TusB, here from Gammaproteobacteria, is a small subunit of a sulfurtransferase complex that relays sulfur for tRNA modification. The site on it spans a helix, neighboring strands and the start of the chain, and the binder is a nanobody.

Target: MSSFDTLHILNKSPEHPRAAQCLDLLSEGDALLLTENGVLLLSAGSLPAIGKVFALSPDVSARGVGNMVGNATLVGFGDMVSLSLQARRVISW

Starting nanobody: QVQLVESGGGLVQAGGSLRLSCAASRYIPGVSSMAWFRRAPGKEREFVAAIRVEGGSTYYADSVKGRFTISRDHAKNTVSLQMNSLRPEDTAVYYCAISVLSSGVVEQQPYLYWGQGTRVTVSA

TusB offers hydrophobic side chains such as Phe4, Phe54, Val75 and Leu83, alongside polar Lys52, Thr73, Asp79 and Gln86. The nanobody meets them mostly through its CDR3 loop, with help from CDR1. Residues are numbered sequentially along each chain, not by an antibody scheme. Every structure and change in binding here is computed rather than measured.

Each step mutates the running best, which at first is the starting nanobody.

## Step 1: Positions 100, 101 and 112

What happens on changing valine 100 to threonine, leucine 101 to histidine and leucine 112 to glutamine? In CDR3, Val100 rests on target Ser82 and Gln86, Leu101 on Phe54, Val75, Asp79 and Leu83, and Leu112 on Phe4 and Lys52.

Result: The variant is predicted to bind much more weakly and cannot be placed reliably on TusB. Making three hydrophobic contacts polar probably costs packing, though the mutations' shares cannot be separated.

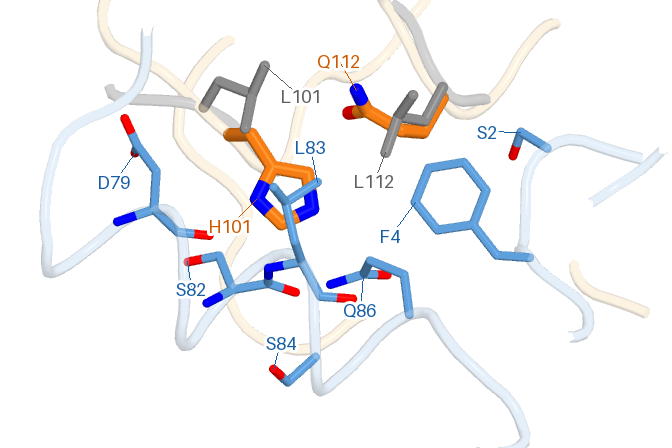
Leucine 112 to glutamine and leucine 101 to histidine (old side chains gray, new orange), with target Phe4, Asp79 and Leu83 in blue. Each close-up shows one of several predicted models, with close polar atoms joined by dashes; the discussion ignores those that don't recur across predictions.

## Step 2: Position 109

CDR3's Gln109 has no lasting contact with TusB. Does shortening it, glutamine 109 to asparagine, matter?

Result: Predicted binding is far weaker, with no dependable model of the complex. The contacts do not explain why.

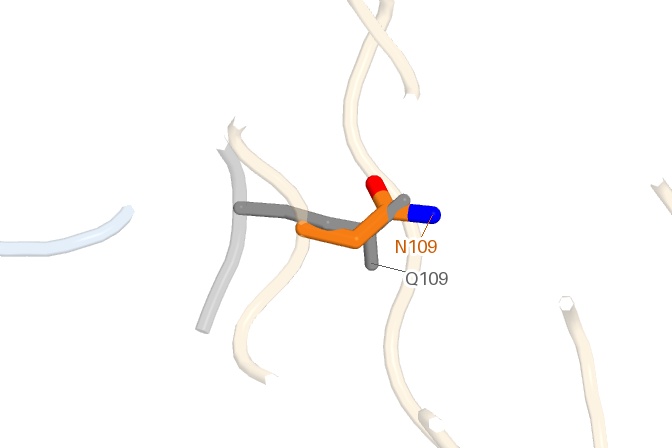
Glutamine 109 to asparagine, with no target residue near enough to draw.

## Step 3: Positions 28, 102 and 113

What about isoleucine 28 to glutamine, serine 102 to tyrosine and tyrosine 113 to threonine? CDR1's Ile28 grazes target Gln86. In CDR3, Ser102 hydrogen-bonds to target Asp79, while Tyr113 touches target Ser2 and hydrogen-bonds to Gln86.

Result: This design is predicted to bind far more weakly, and its placement is uncertain. Losing side-chain hydrogen bonds is a plausible cause.

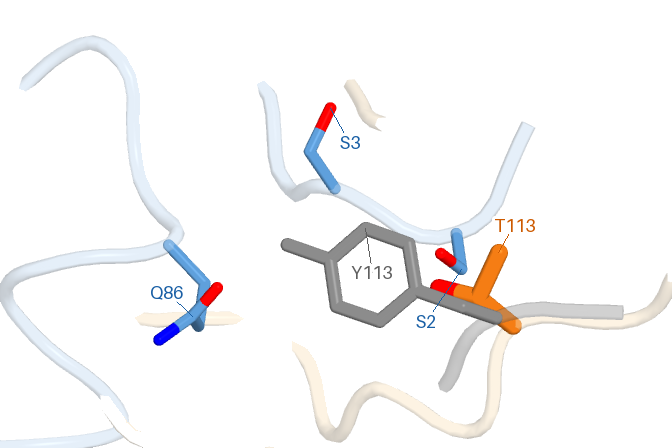
Tyrosine 113 to threonine, overlaid on the earlier complex beside target Ser2, Ser3 and Gln86.

## Step 4: Positions 29, 103 and 112

How do proline 29 to tyrosine, serine 103 to glutamate and leucine 112 to threonine fare? CDR1's Pro29 lies against target Leu85, its backbone bonding to Gln86. CDR3's Ser103 touches target Val75 and hydrogen-bonds to Gly76 and Asp79, while Leu112 meets target Phe4 and Lys52.

Result: Much weaker binding is predicted, without a trustworthy structure. Repulsion between the glutamate and target Asp79 may contribute.

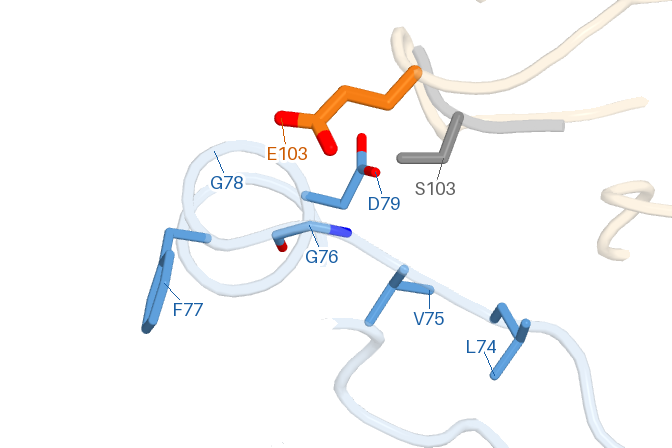
Serine 103 to glutamate, near target Val75, Gly76 and Asp79.

## Step 5: Position 103

What does serine 103 to asparagine do, given the serine's contacts with target Val75, Gly76 and Asp79?

Result: The nanobody is predicted to bind much more weakly, and its new contacts are unresolved. Asparagine is polar and uncharged like serine, so size or bonding geometry may be the problem.

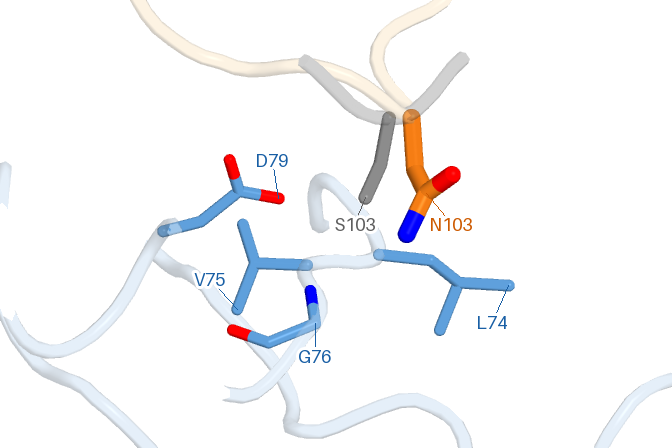
Serine 103 to asparagine, beside target Val75, Gly76 and Asp79.

## Step 6: Positions 102, 103 and 112

What follows from serine 102 to tyrosine, serine 103 to leucine and leucine 112 to threonine? Both serines hydrogen-bond to target Asp79, and Leu112 leans on target Phe4 and Lys52.

Result: Computed binding weakens sharply, and no clear arrangement emerges. Bulky replacements for the serines probably suit the aspartate poorly, though losing the leucine could also matter.

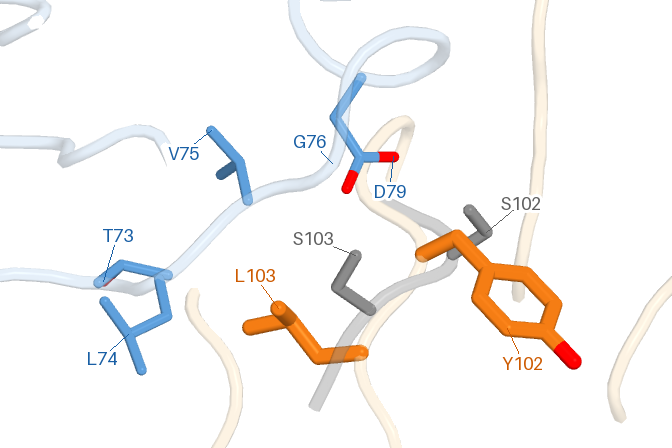
Serine 103 to leucine and serine 102 to tyrosine, overlaid on the earlier complex near target Val75 and Asp79.

## Step 7: Positions 29, 100 and 112

How about proline 29 to leucine, valine 100 to glutamate and leucine 112 to asparagine? Pro29 and Val100 sit against the target helix around Gln86, and Leu112 against target Phe4 and Lys52.

Result: The trio is predicted to bind far more weakly, with no reliable fit to inspect. Burying charged or polar groups in place of hydrocarbon may be costly.

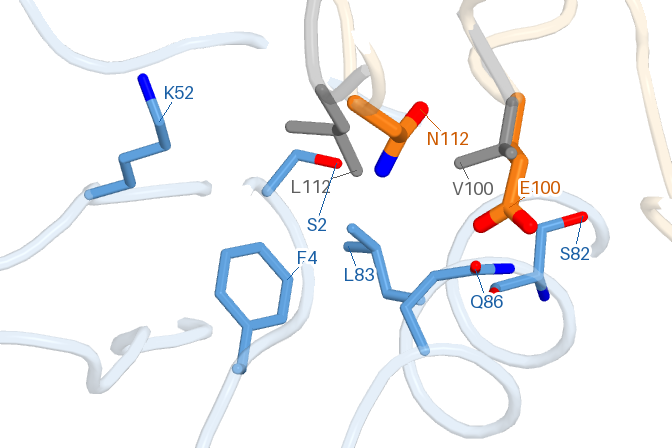
Leucine 112 to asparagine and valine 100 to glutamate, overlaid on the earlier complex with target Phe4, Lys52, Ser82 and Gln86.

## Step 8: Threonines and a tyrosine

At those same contacts, what comes of proline 29 to threonine, valine 100 to threonine and leucine 112 to tyrosine?

Result: Again the prediction is much weaker binding and an uncertain complex. Threonine mimics valine's shape, but added polarity, a looser CDR1 or tyrosine's bulk could each be responsible.

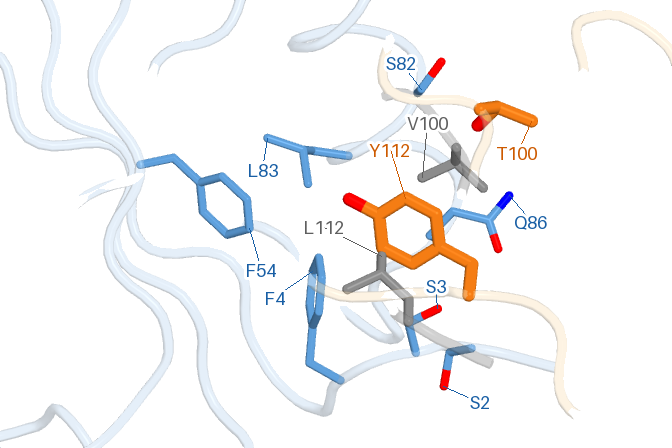
Leucine 112 to tyrosine and valine 100 to threonine, near target Phe4, Phe54, Ser82 and Gln86.

## Step 9: Position 112

What does leucine 112 to glutamine do alone, where the leucine touches target Phe4 and Lys52?

Result: This single mutant is predicted to bind far more weakly and has no settled placement. An aromatic ring and lysine's hydrocarbon stem likely favor a nonpolar neighbor over an amide.

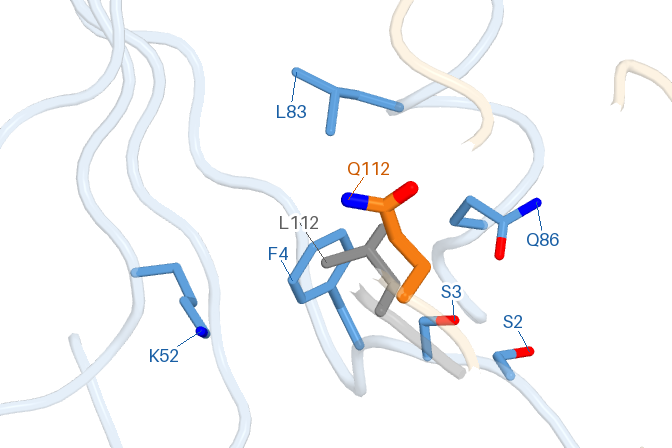
Leucine 112 to glutamine, with target Phe4, Lys52 and Leu83.

## Step 10: Position 102

Binder Ser102 hydrogen-bonds to target Asp79 through both backbone and side chain. What if a positive charge arrives, with serine 102 to arginine?

Result: Binding is predicted to be much weaker, and the new contacts cannot be trusted. Despite the complementary charge, arginine probably cannot reproduce serine's short-range hydrogen bond.

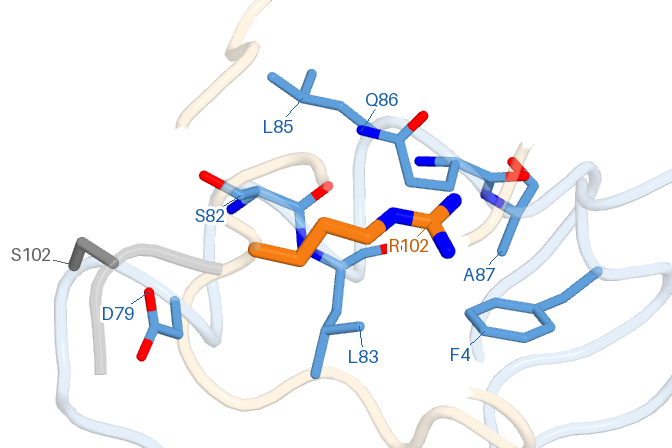
Serine 102 to arginine, overlaid on the earlier complex near target Asp79, Ser82 and Leu83.

## Step 11: Positions 106, 110 and 112

What do larger hydrophobic residues bring, with valine 106 to leucine, proline 110 to phenylalanine and leucine 112 to phenylalanine? In CDR3, Val106 has no regular partner, Pro110 rests on target Thr73, and Leu112 on Phe4 and Lys52.

Result: The design is predicted to bind more weakly, a smaller drop than the earlier ones. Its placement is unclear, but a ring may fit poorly in Leu112's space.

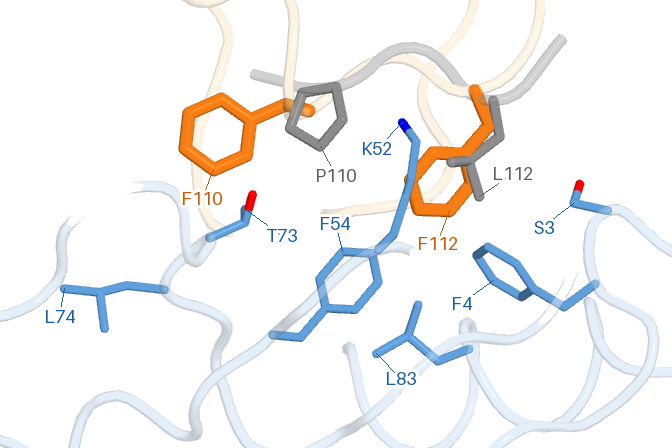
Leucine 112 to phenylalanine and proline 110 to phenylalanine, with target Phe4, Lys52, Phe54 and Thr73.

## Step 12: Position 110

What happens with proline 110 to tyrosine, at the contact with target Thr73?

Result: The nanobody is predicted to bind much more tightly and becomes the running best. Tyr110 lies against target Thr73 and Leu74 and hydrogen-bonds to Leu74's backbone. Binder Gln109 now touches target Thr73 and makes a backbone hydrogen bond to Lys52, although Leu101 loses target Val75. The likely advantage is a ring that covers more of the strand, anchored by its hydroxyl.

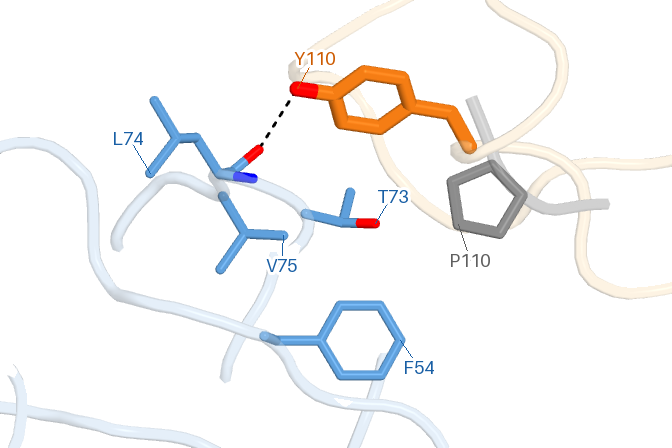
Proline 110 to tyrosine, beside target Phe54, Thr73, Leu74 and Val75.

## Step 13: Position 26

With Tyr110 carried forward, what does arginine 26 to leucine do? This CDR1 arginine only brushes target Met1.

Result: Predicted binding is essentially unchanged, and the mutation is not kept. Leu26 finds no stable partner and binder Gln1 loses contact with target Met1, suggesting this fringe contributes little.

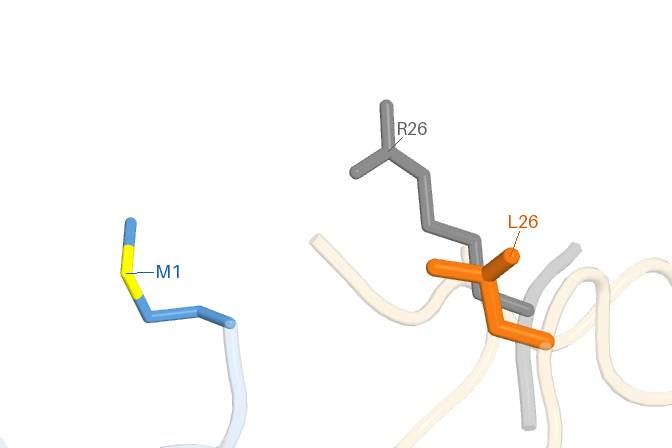
Arginine 26 to leucine, with target Met1.

## Step 14: Positions 106, 108 and 109

How do valine 106 to threonine, glutamine 108 to glutamate and glutamine 109 to asparagine fare? Of these CDR3 residues, only Gln109 consistently meets the target, at Lys52 and Thr73.

Result: The variant is predicted to bind more tightly, and all three mutations join the running best. Asn109 keeps the backbone bond to target Lys52 and hydrogen-bonds to Thr73, while Thr106 and Glu108 make no lasting contact. Binder Leu101 regains target Val75 and Leu112 reaches Phe54, but Ser103 loses hydrogen bonds to Gly76 and Asp79.

The new bond and packing may explain the gain, but no single mutation can be credited. Asn109 alone fares badly in step 2, so its effect appears to depend on its neighbors.

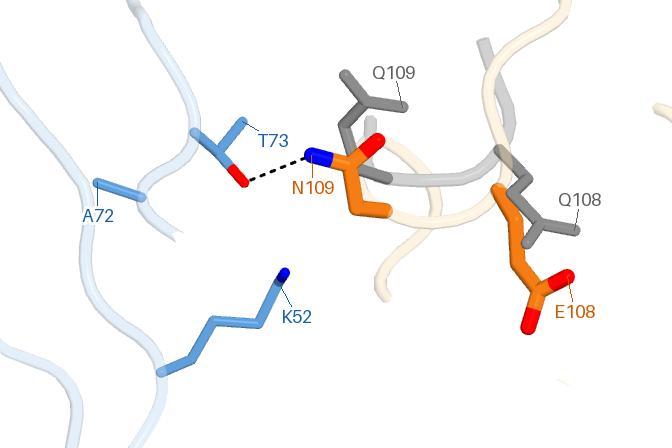
Glutamine 109 to asparagine and glutamine 108 to glutamate, with target Lys52, Ala72 and Thr73.

## Step 15: Tyrosine at 102

What does serine 102 to tyrosine do by itself, where the serine still hydrogen-bonds to target Asp79?

Result: It is predicted to bind far more weakly than the running best. The backbone bond survives, but the side-chain bond disappears. Binder Pro29, Leu101 and Leu112 also lose target Leu85, Val75 and Phe54, respectively. Tyrosine's hydroxyl probably sits too far out, and its bulk may shift the interface.

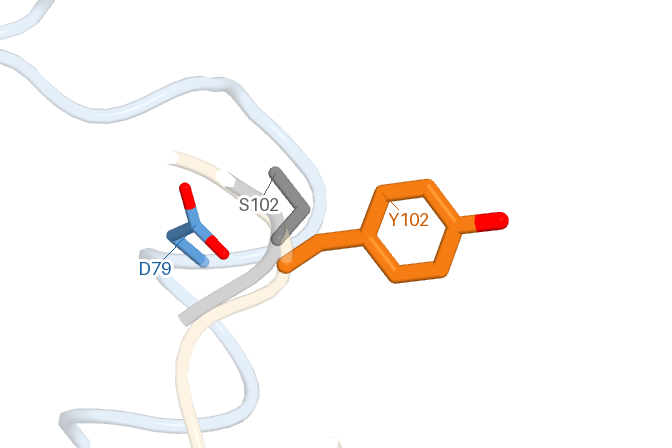
Serine 102 to tyrosine, beside target Asp79.

## Step 16: Positions 29, 102 and 113

What comes of proline 29 to glutamine, serine 102 to lysine and tyrosine 113 to asparagine? Pro29 meets target Leu85 and Gln86, and Ser102 bonds to target Asp79. Tyr113 now rests on target Ser3 and Gln86, hydrogen-bonding to the latter.

Result: Much weaker binding is predicted, so the running best stands. Gln29 and Lys102 keep only their backbone bonds, and Asn113 merely grazes target Ser3. Binder Ser103 regains bonds to target Asp79, but Val100 and Leu101 lose some packing, and Asn109 trades its bond to target Thr73 for simple contact. Together, the losses probably outweigh the gains.

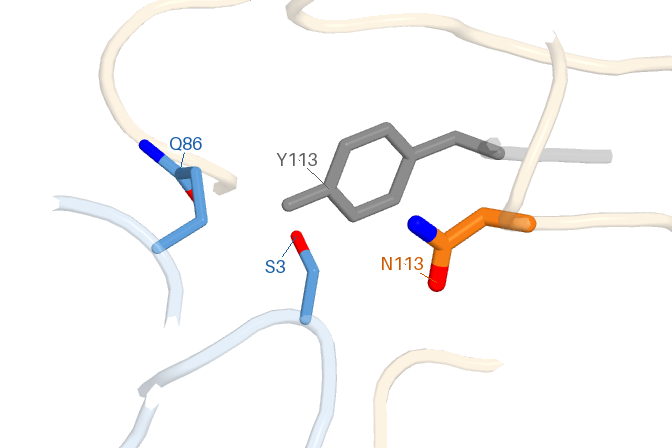
Tyrosine 113 to asparagine, near target Ser3 and Gln86.

## What TusB asks of a binder

The overall best comes from step 14 and carries valine 106 to threonine, glutamine 108 to glutamate, glutamine 109 to asparagine and proline 110 to tyrosine. It is predicted to bind much more tightly than the start, with moderate confidence in the modelled interface.

Final nanobody: QVQLVESGGGLVQAGGSLRLSCAASRYIPGVSSMAWFRRAPGKEREFVAAIRVEGGSTYYADSVKGRFTISRDHAKNTVSLQMNSLRPEDTAVYYCAISVLSSGVTEENYYLYWGQGTRVTVSA

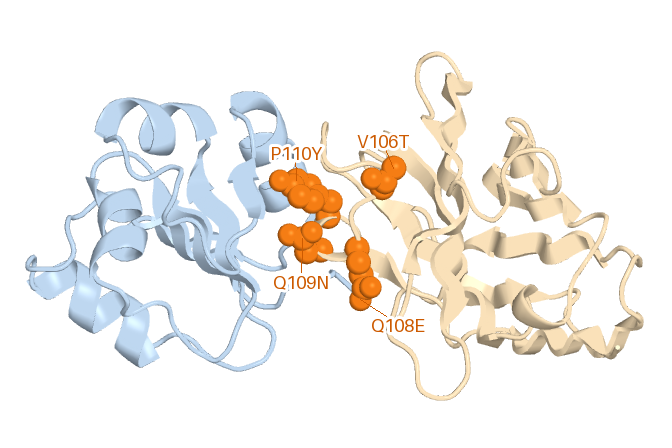
The final complex, with TusB pale blue, the nanobody pale orange and the mutated side chains as orange spheres.

The predictions favor an aliphatic core in CDR3: Val100 against the target helix, Leu101 among target Phe54, Val75 and Leu83, and Leu112 on target Phe4, Lys52 and Phe54. Of these, only Leu112 is tested alone.

Around that core, they favor well-placed hydrogen bonds, most clearly from a small serine at 102 to target Asp79 and from a tyrosine at 110 to the backbone of target Leu74. Asn109 suits target Thr73 in the company of Thr106, Glu108 and Tyr110. Binder Pro29 and Tyr113, both meeting target Gln86, look worth keeping, though that evidence comes from combined mutations.

The predictions disfavor polar residues in the core, long or bulky side chains at 102 even when the charge looks complementary, and, at least in the starting loop, larger replacements for Ser103.